# Mutating a Minibinder Against a Nicotinate Dehydrogenase Subunit

How can a small protein cover a surface where greasy side chains lie among polar and positively charged ones? Burying hydrocarbon is favorable, but burying a charge without a partner is costly. Here the surface belongs to the small FeS subunit of nicotinate dehydrogenase from Spirochaetota, and the binder has 64 residues. All structures and outcomes below come from computation, not experiment.

Target: MIIPFVLNGDLVYIDANPGERLVHILRRRFTLLSAREGCNSGRCGSCMVLMNDQPVPSCLVPVFQVKNNSVVTLEHFSKTDEYHDIITAFEEAGISMCGFCNAGKIFITHTLIRDNPRPTNDEIRAMFSGNMCRCTDIEDLINGVRKAAARRRRRHA

Starting binder: GLSDEEAREKMFEIYRILYERYGVENIQPEIPPNPREAYRALVEHVKRNYPEAREALERLEREQ

Co-folded model of the target and the binder:
């Protein structure tokens, strides 16, 4: 099957078996290694990407589902001011970036603070409750997300 | 009920049935991060939007 989609801002075409996992296509065909296989169940966040601006676990997505959609990985998102504000906020909060769940923390934070510029602690907990890695204490993550939200608000002020 | 691995396996079997048997080229269910929730969302989406696949889907559900 020939599958057209926008990947990191570029229209691409791939010839793939429709049931191949998106995470494998990103890593093996495009060398986009920021998306990682971890738990293979969607919980750890290591395979997280944006599809049509929503965070999805790419290990649960068959590649044919991206047809005519937009996919963004950290390789592309890392060039944005939004990414840098999140990273700076996480560093100030002392959040360890172990390498395995970076995509999940970053993309969930991004979409949360994009849609809710002043999230409460409970709203942050809810967004990460089903999708947490174990490398970051939840209270540190809440602090980092709130700092990221404040930085984004100042950027848009 | 289903384990996370069993739910993922059932999801990919549904996708295979849709594209192999019913010629579905694009499908847009909700994809919650929990594989059991994602499986339920996929089943509901298929029953609503692909009624021709309902019998095959119901057979797969009974094989649990």
């Amino acid at each position: 099957m020939i599958i057209p989609f926008v990947l990191n801002g570029d229209l691409v075409y791939i010839d793939a078996n429709p049931g191949e996992r998106l995470v494998h296509i990103l890593r093996r065909r495009f060398t986009l290694l920021s998306a990682r296989e971890g738990c293979n169940s969607g919980r750890c966040g290591s395979c997280m990407v944006l599809m049509n601006d929503q965070p999805v676990p790419s290990c649960l997505v068959p590649v044919f589902q991206v047809k005519n959609n937009s996919v963004v990985t950290l390789e592309h998102f890392s060039k944005t001011d939004e990414y840098h504000d999140i990273i700076t906020a996480f560093e100030e909060a002392g959040i360890s970036m172990c390498g395995f769940c970076n995509a999940g923390k970053i993309f969930i934070t991004h979409t949360l603070i994009r849609d809710n510029p002043r999230p409460t602690n409970d709203e942050i907990r809810a967004m990460f409750s089903g999708n947490m890695c174990r490398c970051t204490d939840i209270e540190d993550l809440i602090n980092g997300v709130r700092k990221a939200a404040a930085r984004r608000r100042r950027r848009h002020a | 009920g289903l384990s996370d691995e069993e739910a993922r396996e059932k999801m990919f079997e549904i996708y295979r049935i849709l594209y192999e048997r019913y010629g579905v080229e694009n499908i847009q269910p909700e994809i919650p991060p929990n594989p059991r929730e994602a499986y339920r969302a996929l089943v509901e989406h298929v029953k609503r939007n692909y009624p021709e696949a309902r019998e095959a889907l119901e057979r797969l559900e009974r094989e649990q």

Each mutant is compared with the reference, the best design so far. Residues belong to the binder unless identified as the target's.

## 1. Positions 11, 19 and 28

Problem: The starting binder has no reliable docking position. How does it fare with Met11→Ile and Tyr19→Leu in helix 1, plus Gln28→Thr in the loop?

Solution: The mutant ranks far better and becomes the reference. Leu19 rests against target Pro18 and Phe64, a natural hydrophobic match. Ile11 grazes target Leu60, and Thr28 has no stable partner. No single mutation can take the credit.

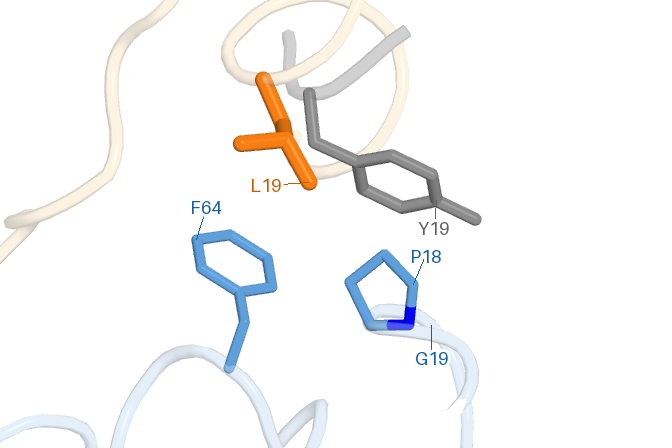
Tyr19→Leu near target Pro18, Gly19 and Phe64, with the old side chain gray, the new one orange and target residues blue. These views use one predicted model apiece and draw its polar contacts as dashes; the discussion ignores those that don't recur across predictions.

## 2. Positions 25 and 31

Problem: What do Glu25→Ile and Ile31→Leu do in the loop?

Solution: This pair ranks far worse, with no dependable pose. In the reference, Glu25 lies against target Met1, forms a salt bridge with target Lys67 and makes a backbone hydrogen bond to target Gln65. Ile31 sits on target Val56 and Pro57. Lost charge or altered shape could be responsible.

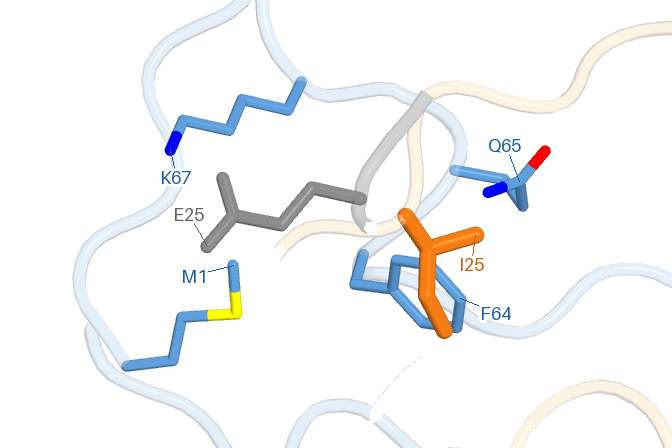
Glu25→Ile, overlaid on the reference pose, near target Met1, Phe64, Gln65 and Lys67.

## 3. Positions 15, 25 and 34

Problem: How does Tyr15→Ala in helix 1 fare alongside the loop mutations Glu25→Lys and Asn34→Ala?

Solution: It ranks far worse, and docking becomes uncertain. Alanine can replace neither the Tyr15 ring over target Pro62, Phe64 and Gln65 nor the Asn34 hydrogen bond to target Arg43. Lys25 may also repel target Lys67.

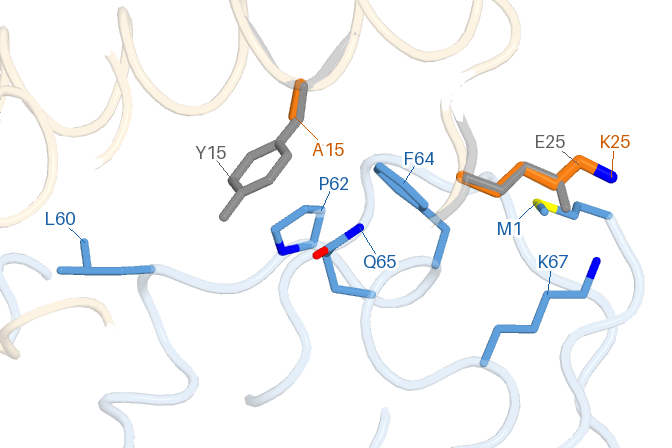
Tyr15→Ala and Glu25→Lys, overlaid on the reference pose, near target Pro62, Phe64, Gln65 and Lys67.

## 4. Position 25

Problem: What does Glu25→Ile do alone?

Solution: By itself it ranks far worse, leaving no reliable pose. Isoleucine might suit target Met1, but it cannot pair with target Lys67, which suggests that the salt bridge helps anchor the loop.

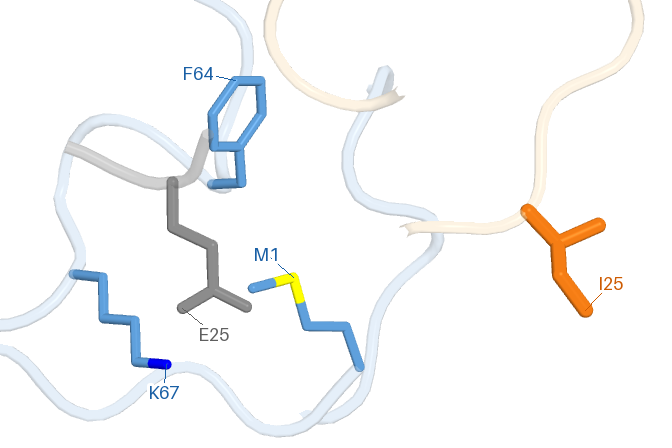
Glu25→Ile, overlaid on the reference pose, near target Met1, Phe64 and Lys67.

## 5. Positions 25 and 38

Problem: What follows from Glu25→Gln, with Ala38→Gly in helix 2?

Solution: The mutant ranks far worse and finds no clear placement. Glutamine keeps glutamate's size but lacks the charge to complement target Lys67. Ala38 only brushes target Leu60, yet glycine may loosen its helix, so charge is not the only suspect.

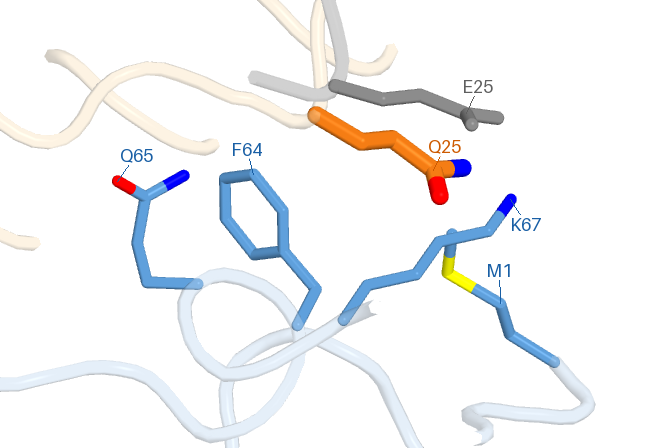
Glu25→Gln, overlaid on the reference pose, near target Met1, Phe64, Gln65 and Lys67.

## 6. Positions 19, 24 and 33

Problem: How does Leu19→Tyr fare with Val24→Ile and Pro33→Ile in the loop?

Solution: The combination ranks worse. Positions 19 and 24 keep their partners, with position 24 just skimming target Phe64. Ile33 leans on target Met48 and Gly130 but lacks proline's backbone hydrogen bond with target Arg43. Tyr15 gains a hydrogen bond to target Gln65, while those from Glu25 to target Gln65 and Asn34 to target Arg43 disappear. The losses may outweigh the gains.

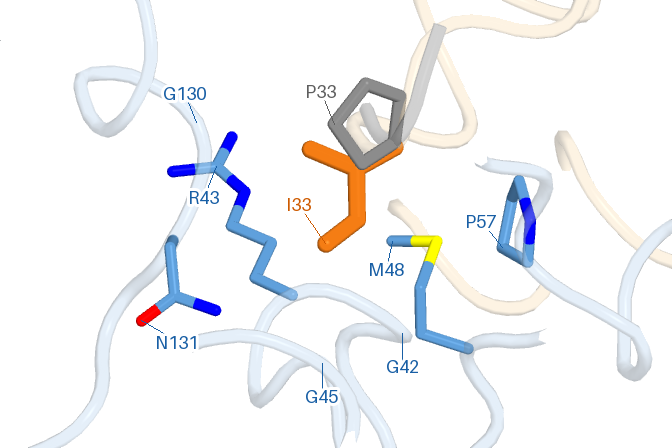
Pro33→Ile near target Gly42, Arg43, Met48, Pro57 and Gly130.

## 7. Position 28

Problem: What is the effect of Thr28→Lys in the loop?

Solution: Lysine ranks better, giving a new reference. Where threonine has no lasting contact, Lys28 lightly touches target Gln65 and Asn69. Neighboring Ile27 now settles against target Phe64, so the benefit may come indirectly from a better-seated loop.

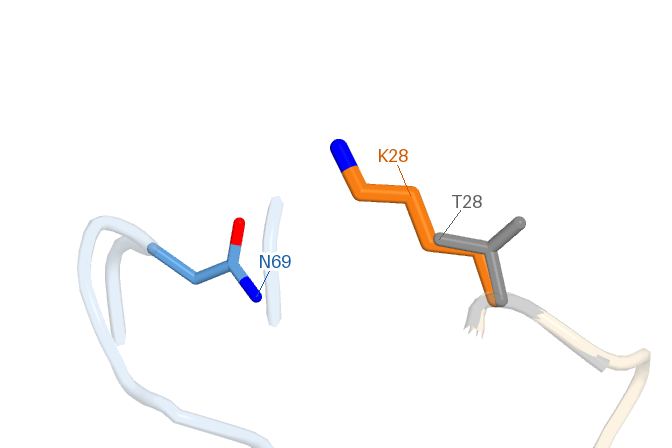
Thr28→Lys near target Asn69.

## 8. Positions 25, 33 and 41

Problem: How do Glu25→Ile, Pro33→Ala and the helix 2 mutation Ala41→Val fare together?

Solution: They rank far worse, without a trustworthy pose. Removing the partner of target Lys67 is a likely cause, given mutant 4. Pro33 only skims the target around Arg43 and Met48, though its ring may stiffen the loop. Ala41 has no steady contact to lose.

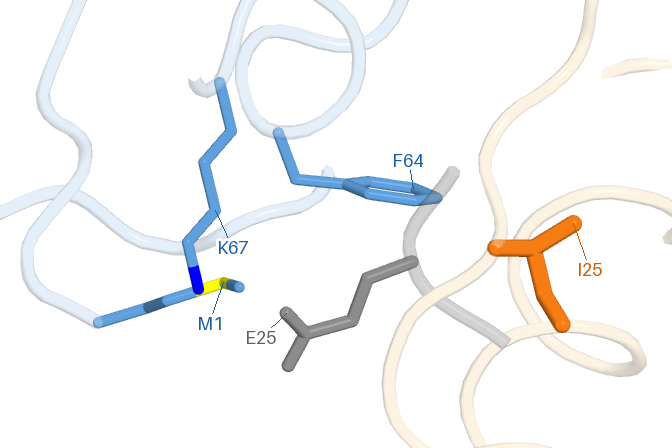
Glu25→Ile, overlaid on the reference pose, near target Met1, Phe64 and Lys67.

## 9. Positions 12, 15 and 24

Problem: What happens with Phe12→Ser and Tyr15→Met in helix 1, plus Val24→Asp?

Solution: The result ranks far worse, and no pose is convincing. Phe12 covers target Arg21, Leu60, Val61 and Pro62, and Tyr15 continues that cover to target Phe64 and Gln65. Losing both rings probably exposes this largely hydrophobic patch, while Asp24 would bring a charge near target Phe64.

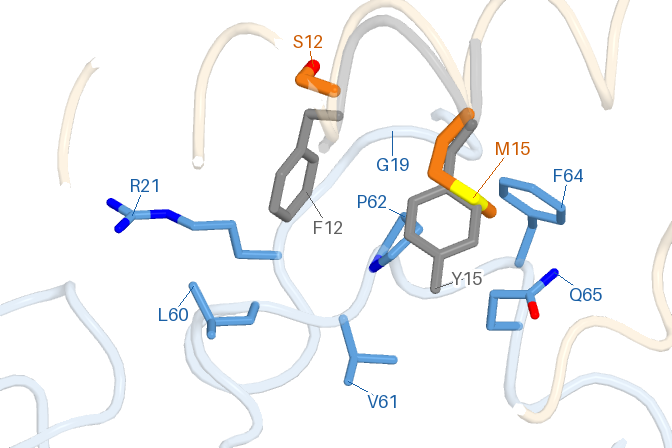
Phe12→Ser and Tyr15→Met, overlaid on the reference pose, near target Arg21, Leu60, Val61, Pro62 and Phe64.

## 10. Positions 8, 33 and 34

Problem: How does Arg8→Ile in helix 1 fare with Pro33→Ile and Asn34→Ser?

Solution: This mutant ranks far worse, its placement unresolved. Although Arg8 lies near the like charge of target Arg21, it rests on target Leu60 and hydrogen-bonds to the backbone of target Asn40, a bond isoleucine's side chain cannot make. Ser34 may fall short of Asn34's partner, target Arg43, and replacing the lightly touching Pro33 may relax the loop.

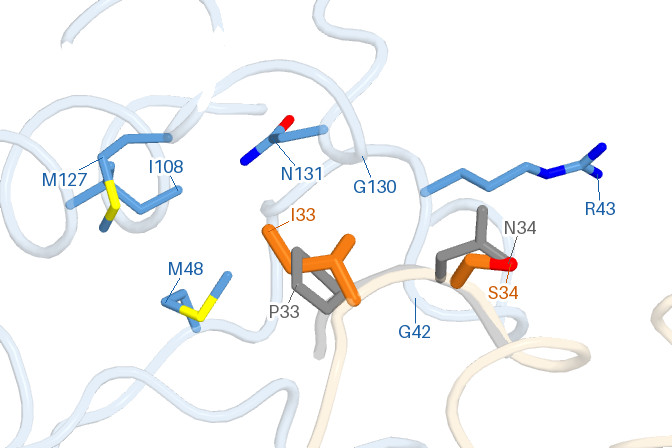
Pro33→Ile and Asn34→Ser near target Gly42, Arg43, Met48 and Gly130.

## 11. Positions 35 and 36

Problem: What do Pro35→Val and Arg36→Gln do in helix 2?

Solution: The pair ranks better and becomes the reference. Val35 keeps proline's contacts with target Ser41 and Leu60, though not Arg43, and adds a backbone-to-backbone hydrogen bond with target Ser41. Unlike proline, valine has an amide hydrogen to donate. Gln36 grazes target Arg43 without arginine's like charge. Either change could help, although Asp4 loses its packing against target Arg43 and Asn34 its hydrogen bond there.

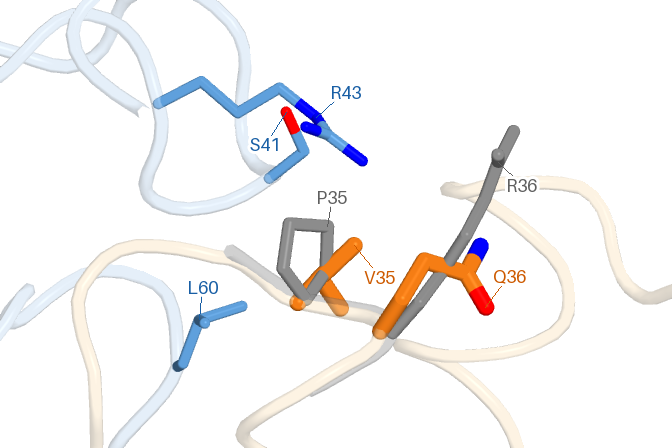
Pro35→Val and Arg36→Gln near target Ser41, Arg43 and Leu60.

## 12. Position 31

Problem: What does Ile31→Leu do alone?

Solution: Leucine ranks far worse. It loses isoleucine's hold on target Val56 and Pro57 and finds no steady substitute. Arg8 also loses its hydrogen bond to target Asn40, and Ile27 leaves target Phe64 and Gln65. Because these side chains are isomers, branching seems to matter here.

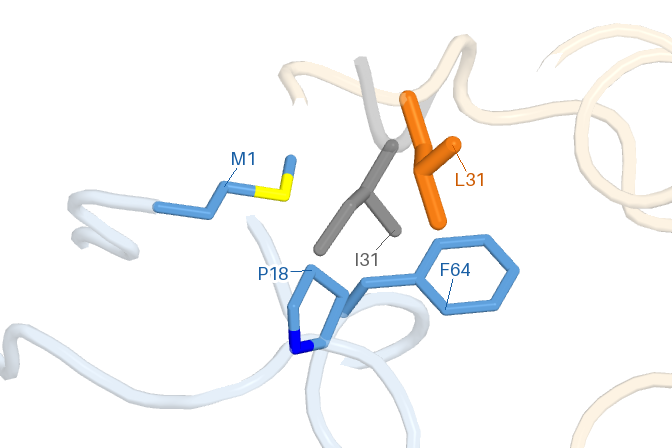
Ile31→Leu, with the reference binder overlaid on the new pose, and target Met1, Pro18 and Phe64.

## 13. Positions 28 and 31

Problem: How does Lys28→Thr combine with Ile31→Leu?

Solution: Together they rank far worse, with docking in doubt. The reference has Lys28 brushing target Gln65 and Ile31 on target Val56 and Pro57. Each replacement is also the poorer choice when compared singly, so both may contribute.

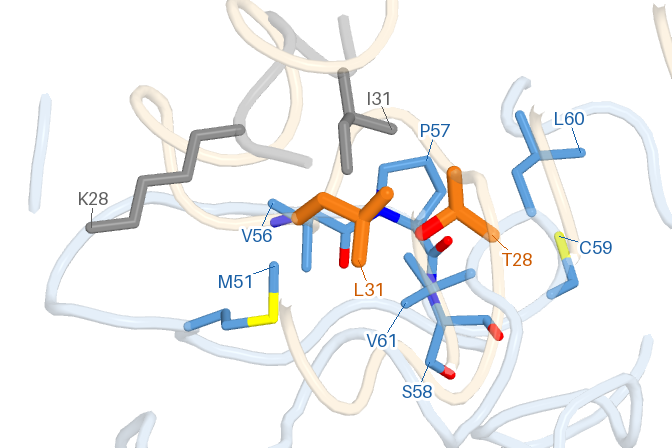
Ile31→Leu and Lys28→Thr, overlaid on the reference pose, with target Met51, Val56, Pro57 and Val61.

## 14. Position 27

Problem: What is the effect of Ile27→Val in the loop?

Solution: Valine ranks far worse and yields no secure pose. Ile27 nestles against target Phe64 and Gln65. Valine has the same branch point but one carbon fewer, so it may lack the necessary reach.

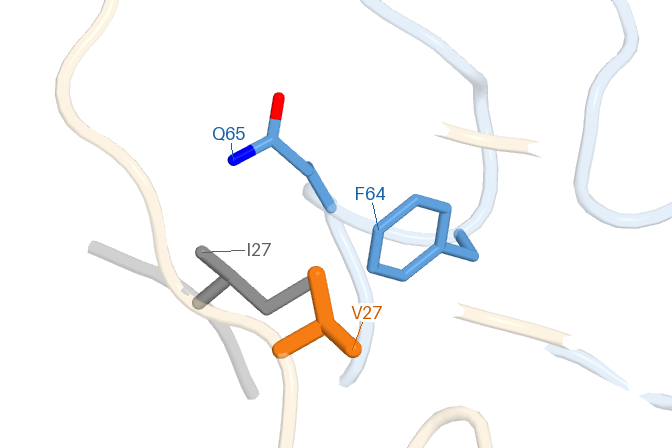
Ile27→Val near target Phe64 and Gln65.

## 15. Positions 8 and 34

Problem: What follows from Arg8→Ala and Asn34→Val?

Solution: The double mutant ranks far worse, with no settled placement. Alanine cannot span target Arg21, Asn40 and Leu60 or supply arginine's hydrogen bond. Asn34 now only skims target Ser41, Gly42 and Arg43, making Arg8 the likelier loss, though neither is isolated.

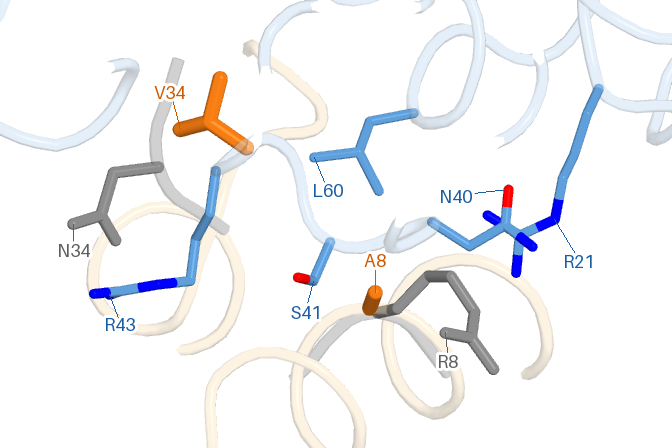
Arg8→Ala and Asn34→Val near target Arg21, Asn40, Ser41, Arg43 and Leu60.

## 16. Positions 25, 31 and 33

Problem: How does the loop respond to Glu25→Ile, Ile31→Leu and Pro33→Ala?

Solution: The trio ranks far worse and lacks a credible pose. Glu25 and Ile31, which engage target Lys67 and target Val56 and Pro57 respectively, receive replacements already costly alone. Any effect of losing Pro33's light contacts is hidden.

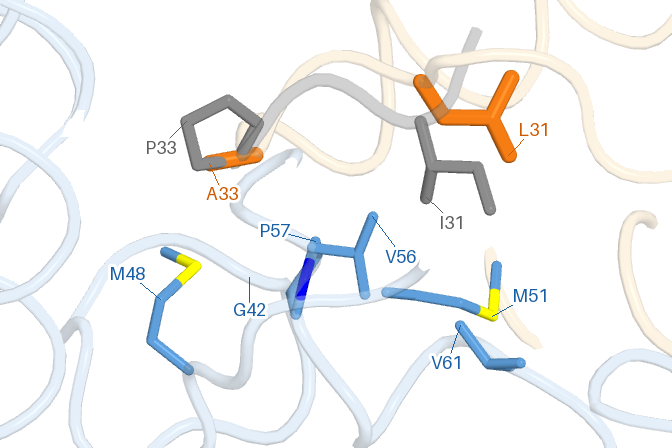
Ile31→Leu and Pro33→Ala, overlaid on the reference pose, near target Gly42, Met48, Val56 and Pro57.

## 17. Positions 8 and 19

Problem: What do Arg8→Thr and Leu19→Trp do in helix 1?

Solution: This mutant ranks far worse. Thr8 retains target Leu60 but loses target Arg21 and Asn40, hydrogen bond included. Trp19 keeps target Pro18 and Phe64 and adds target Gly19. Tyr15 gains a hydrogen bond to target Gln65 as Ile27 loses contact there. Either threonine's short reach or tryptophan's bulk could be responsible.

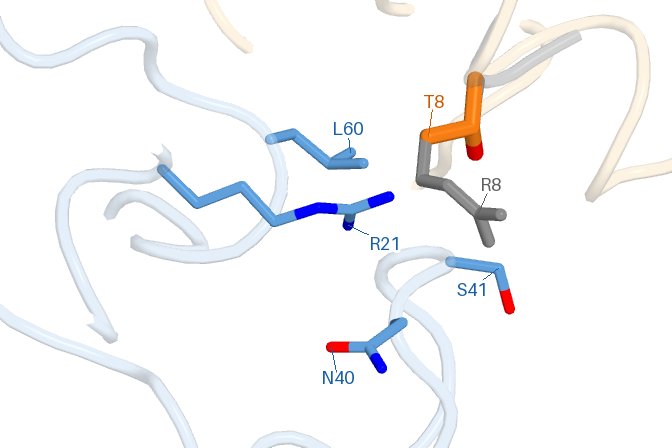
Arg8→Thr near target Arg21, Asn40, Ser41 and Leu60.

## 18. Positions 31 and 36

Problem: How does Ile31→Leu fare with Gln36→Arg?

Solution: Against the reference, it ranks far worse. Leu31 gives up target Val56 and Pro57, and Arg36 lacks glutamine's light touch on target Arg43. Leucine could explain the result alone, so arginine's share is unknown.

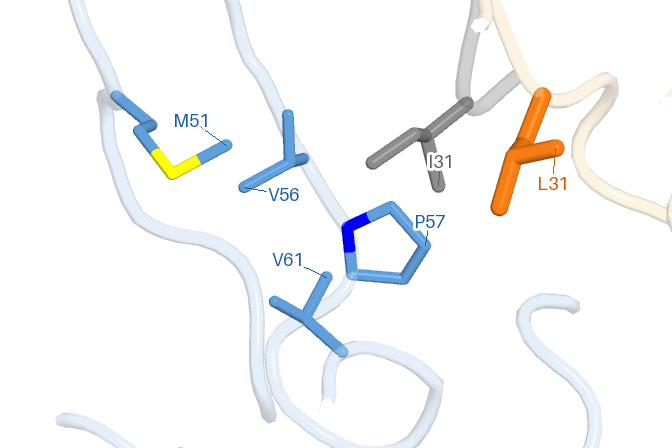
Ile31→Leu near target Met51, Val56, Pro57 and Val61.

## 19. Positions 28, 30 and 35

Problem: What happens with Lys28→Thr and Glu30→Ala in the loop, plus Val35→Pro?

Solution: The mutant ranks far worse. Thr28 no longer brushes target Gln65, and position 30 has no stable partner either way. Pro35 contacts target Ser41, Arg43 and Leu60 but forfeits valine's backbone hydrogen bond to target Ser41. Pro33 and Asn34 regain hydrogen bonds with target Arg43, so contacts only partly explain the drop.

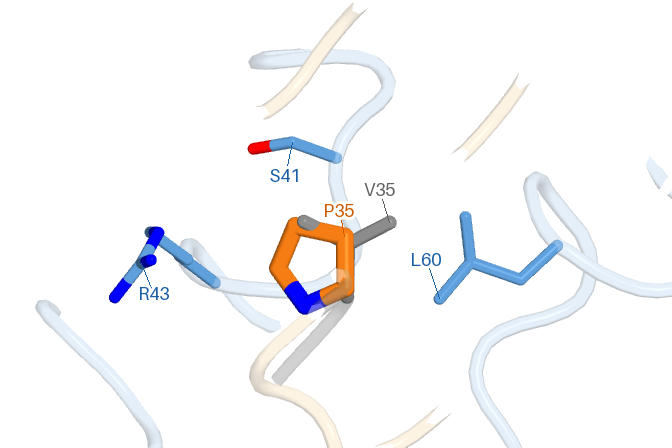
Val35→Pro near target Ser41, Arg43 and Leu60.

## What the target asks of a binder

Mutant 11 is the best design overall, ranking far better than the start, with a confidently predicted interface. It carries Met11→Ile, Tyr19→Leu, Gln28→Lys, Pro35→Val and Arg36→Gln.

Final binder: GLSDEEAREKIFEIYRILLERYGVENIKPEIPPNVQEAYRALVEHVKRNYPEAREALERLEREQ

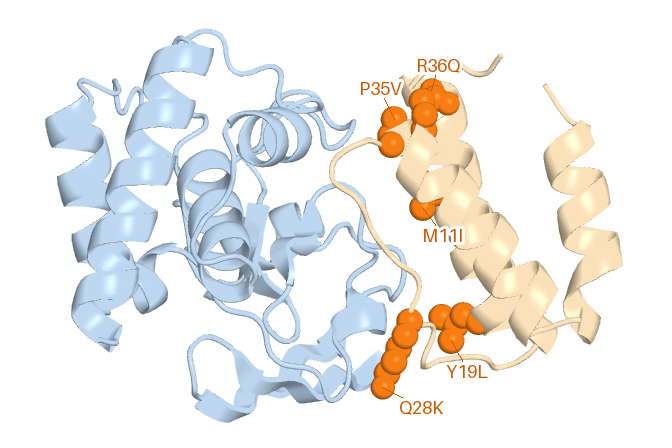
The final complex, with the target pale blue, the binder pale orange and side chains that differ from the start as orange spheres.

The predictions favor a hydrophobic face on helix 1, with aromatic Phe12 and Tyr15 and aliphatic Leu19 covering target Pro18, Leu60, Val61, Pro62 and Phe64. Long, hydrogen-bonding Arg8 reaches target Asn40, while acidic Asp4 forms a salt bridge with target Arg43. These preferences rest on modelled contacts and combined mutations.

Single mutations give firmer evidence in the loop. The predictions favor acidic Glu25 opposite target Lys67, Ile27 against target Phe64 and Gln65, Ile31 on target Val56 and Pro57, and lysine over threonine at position 28. In helix 2 they favor, as a pair, Val35 with its backbone bonded to target Ser41 and neutral Gln36 beside target Arg43.

They argue against removing the charge at position 25 and, less directly, against shortening Arg8, losing the aromatic rings or restoring Pro35. Even the conservative Ile27→Val and Ile31→Leu are predicted to be costly, so exact shape appears to matter along with hydrophobicity.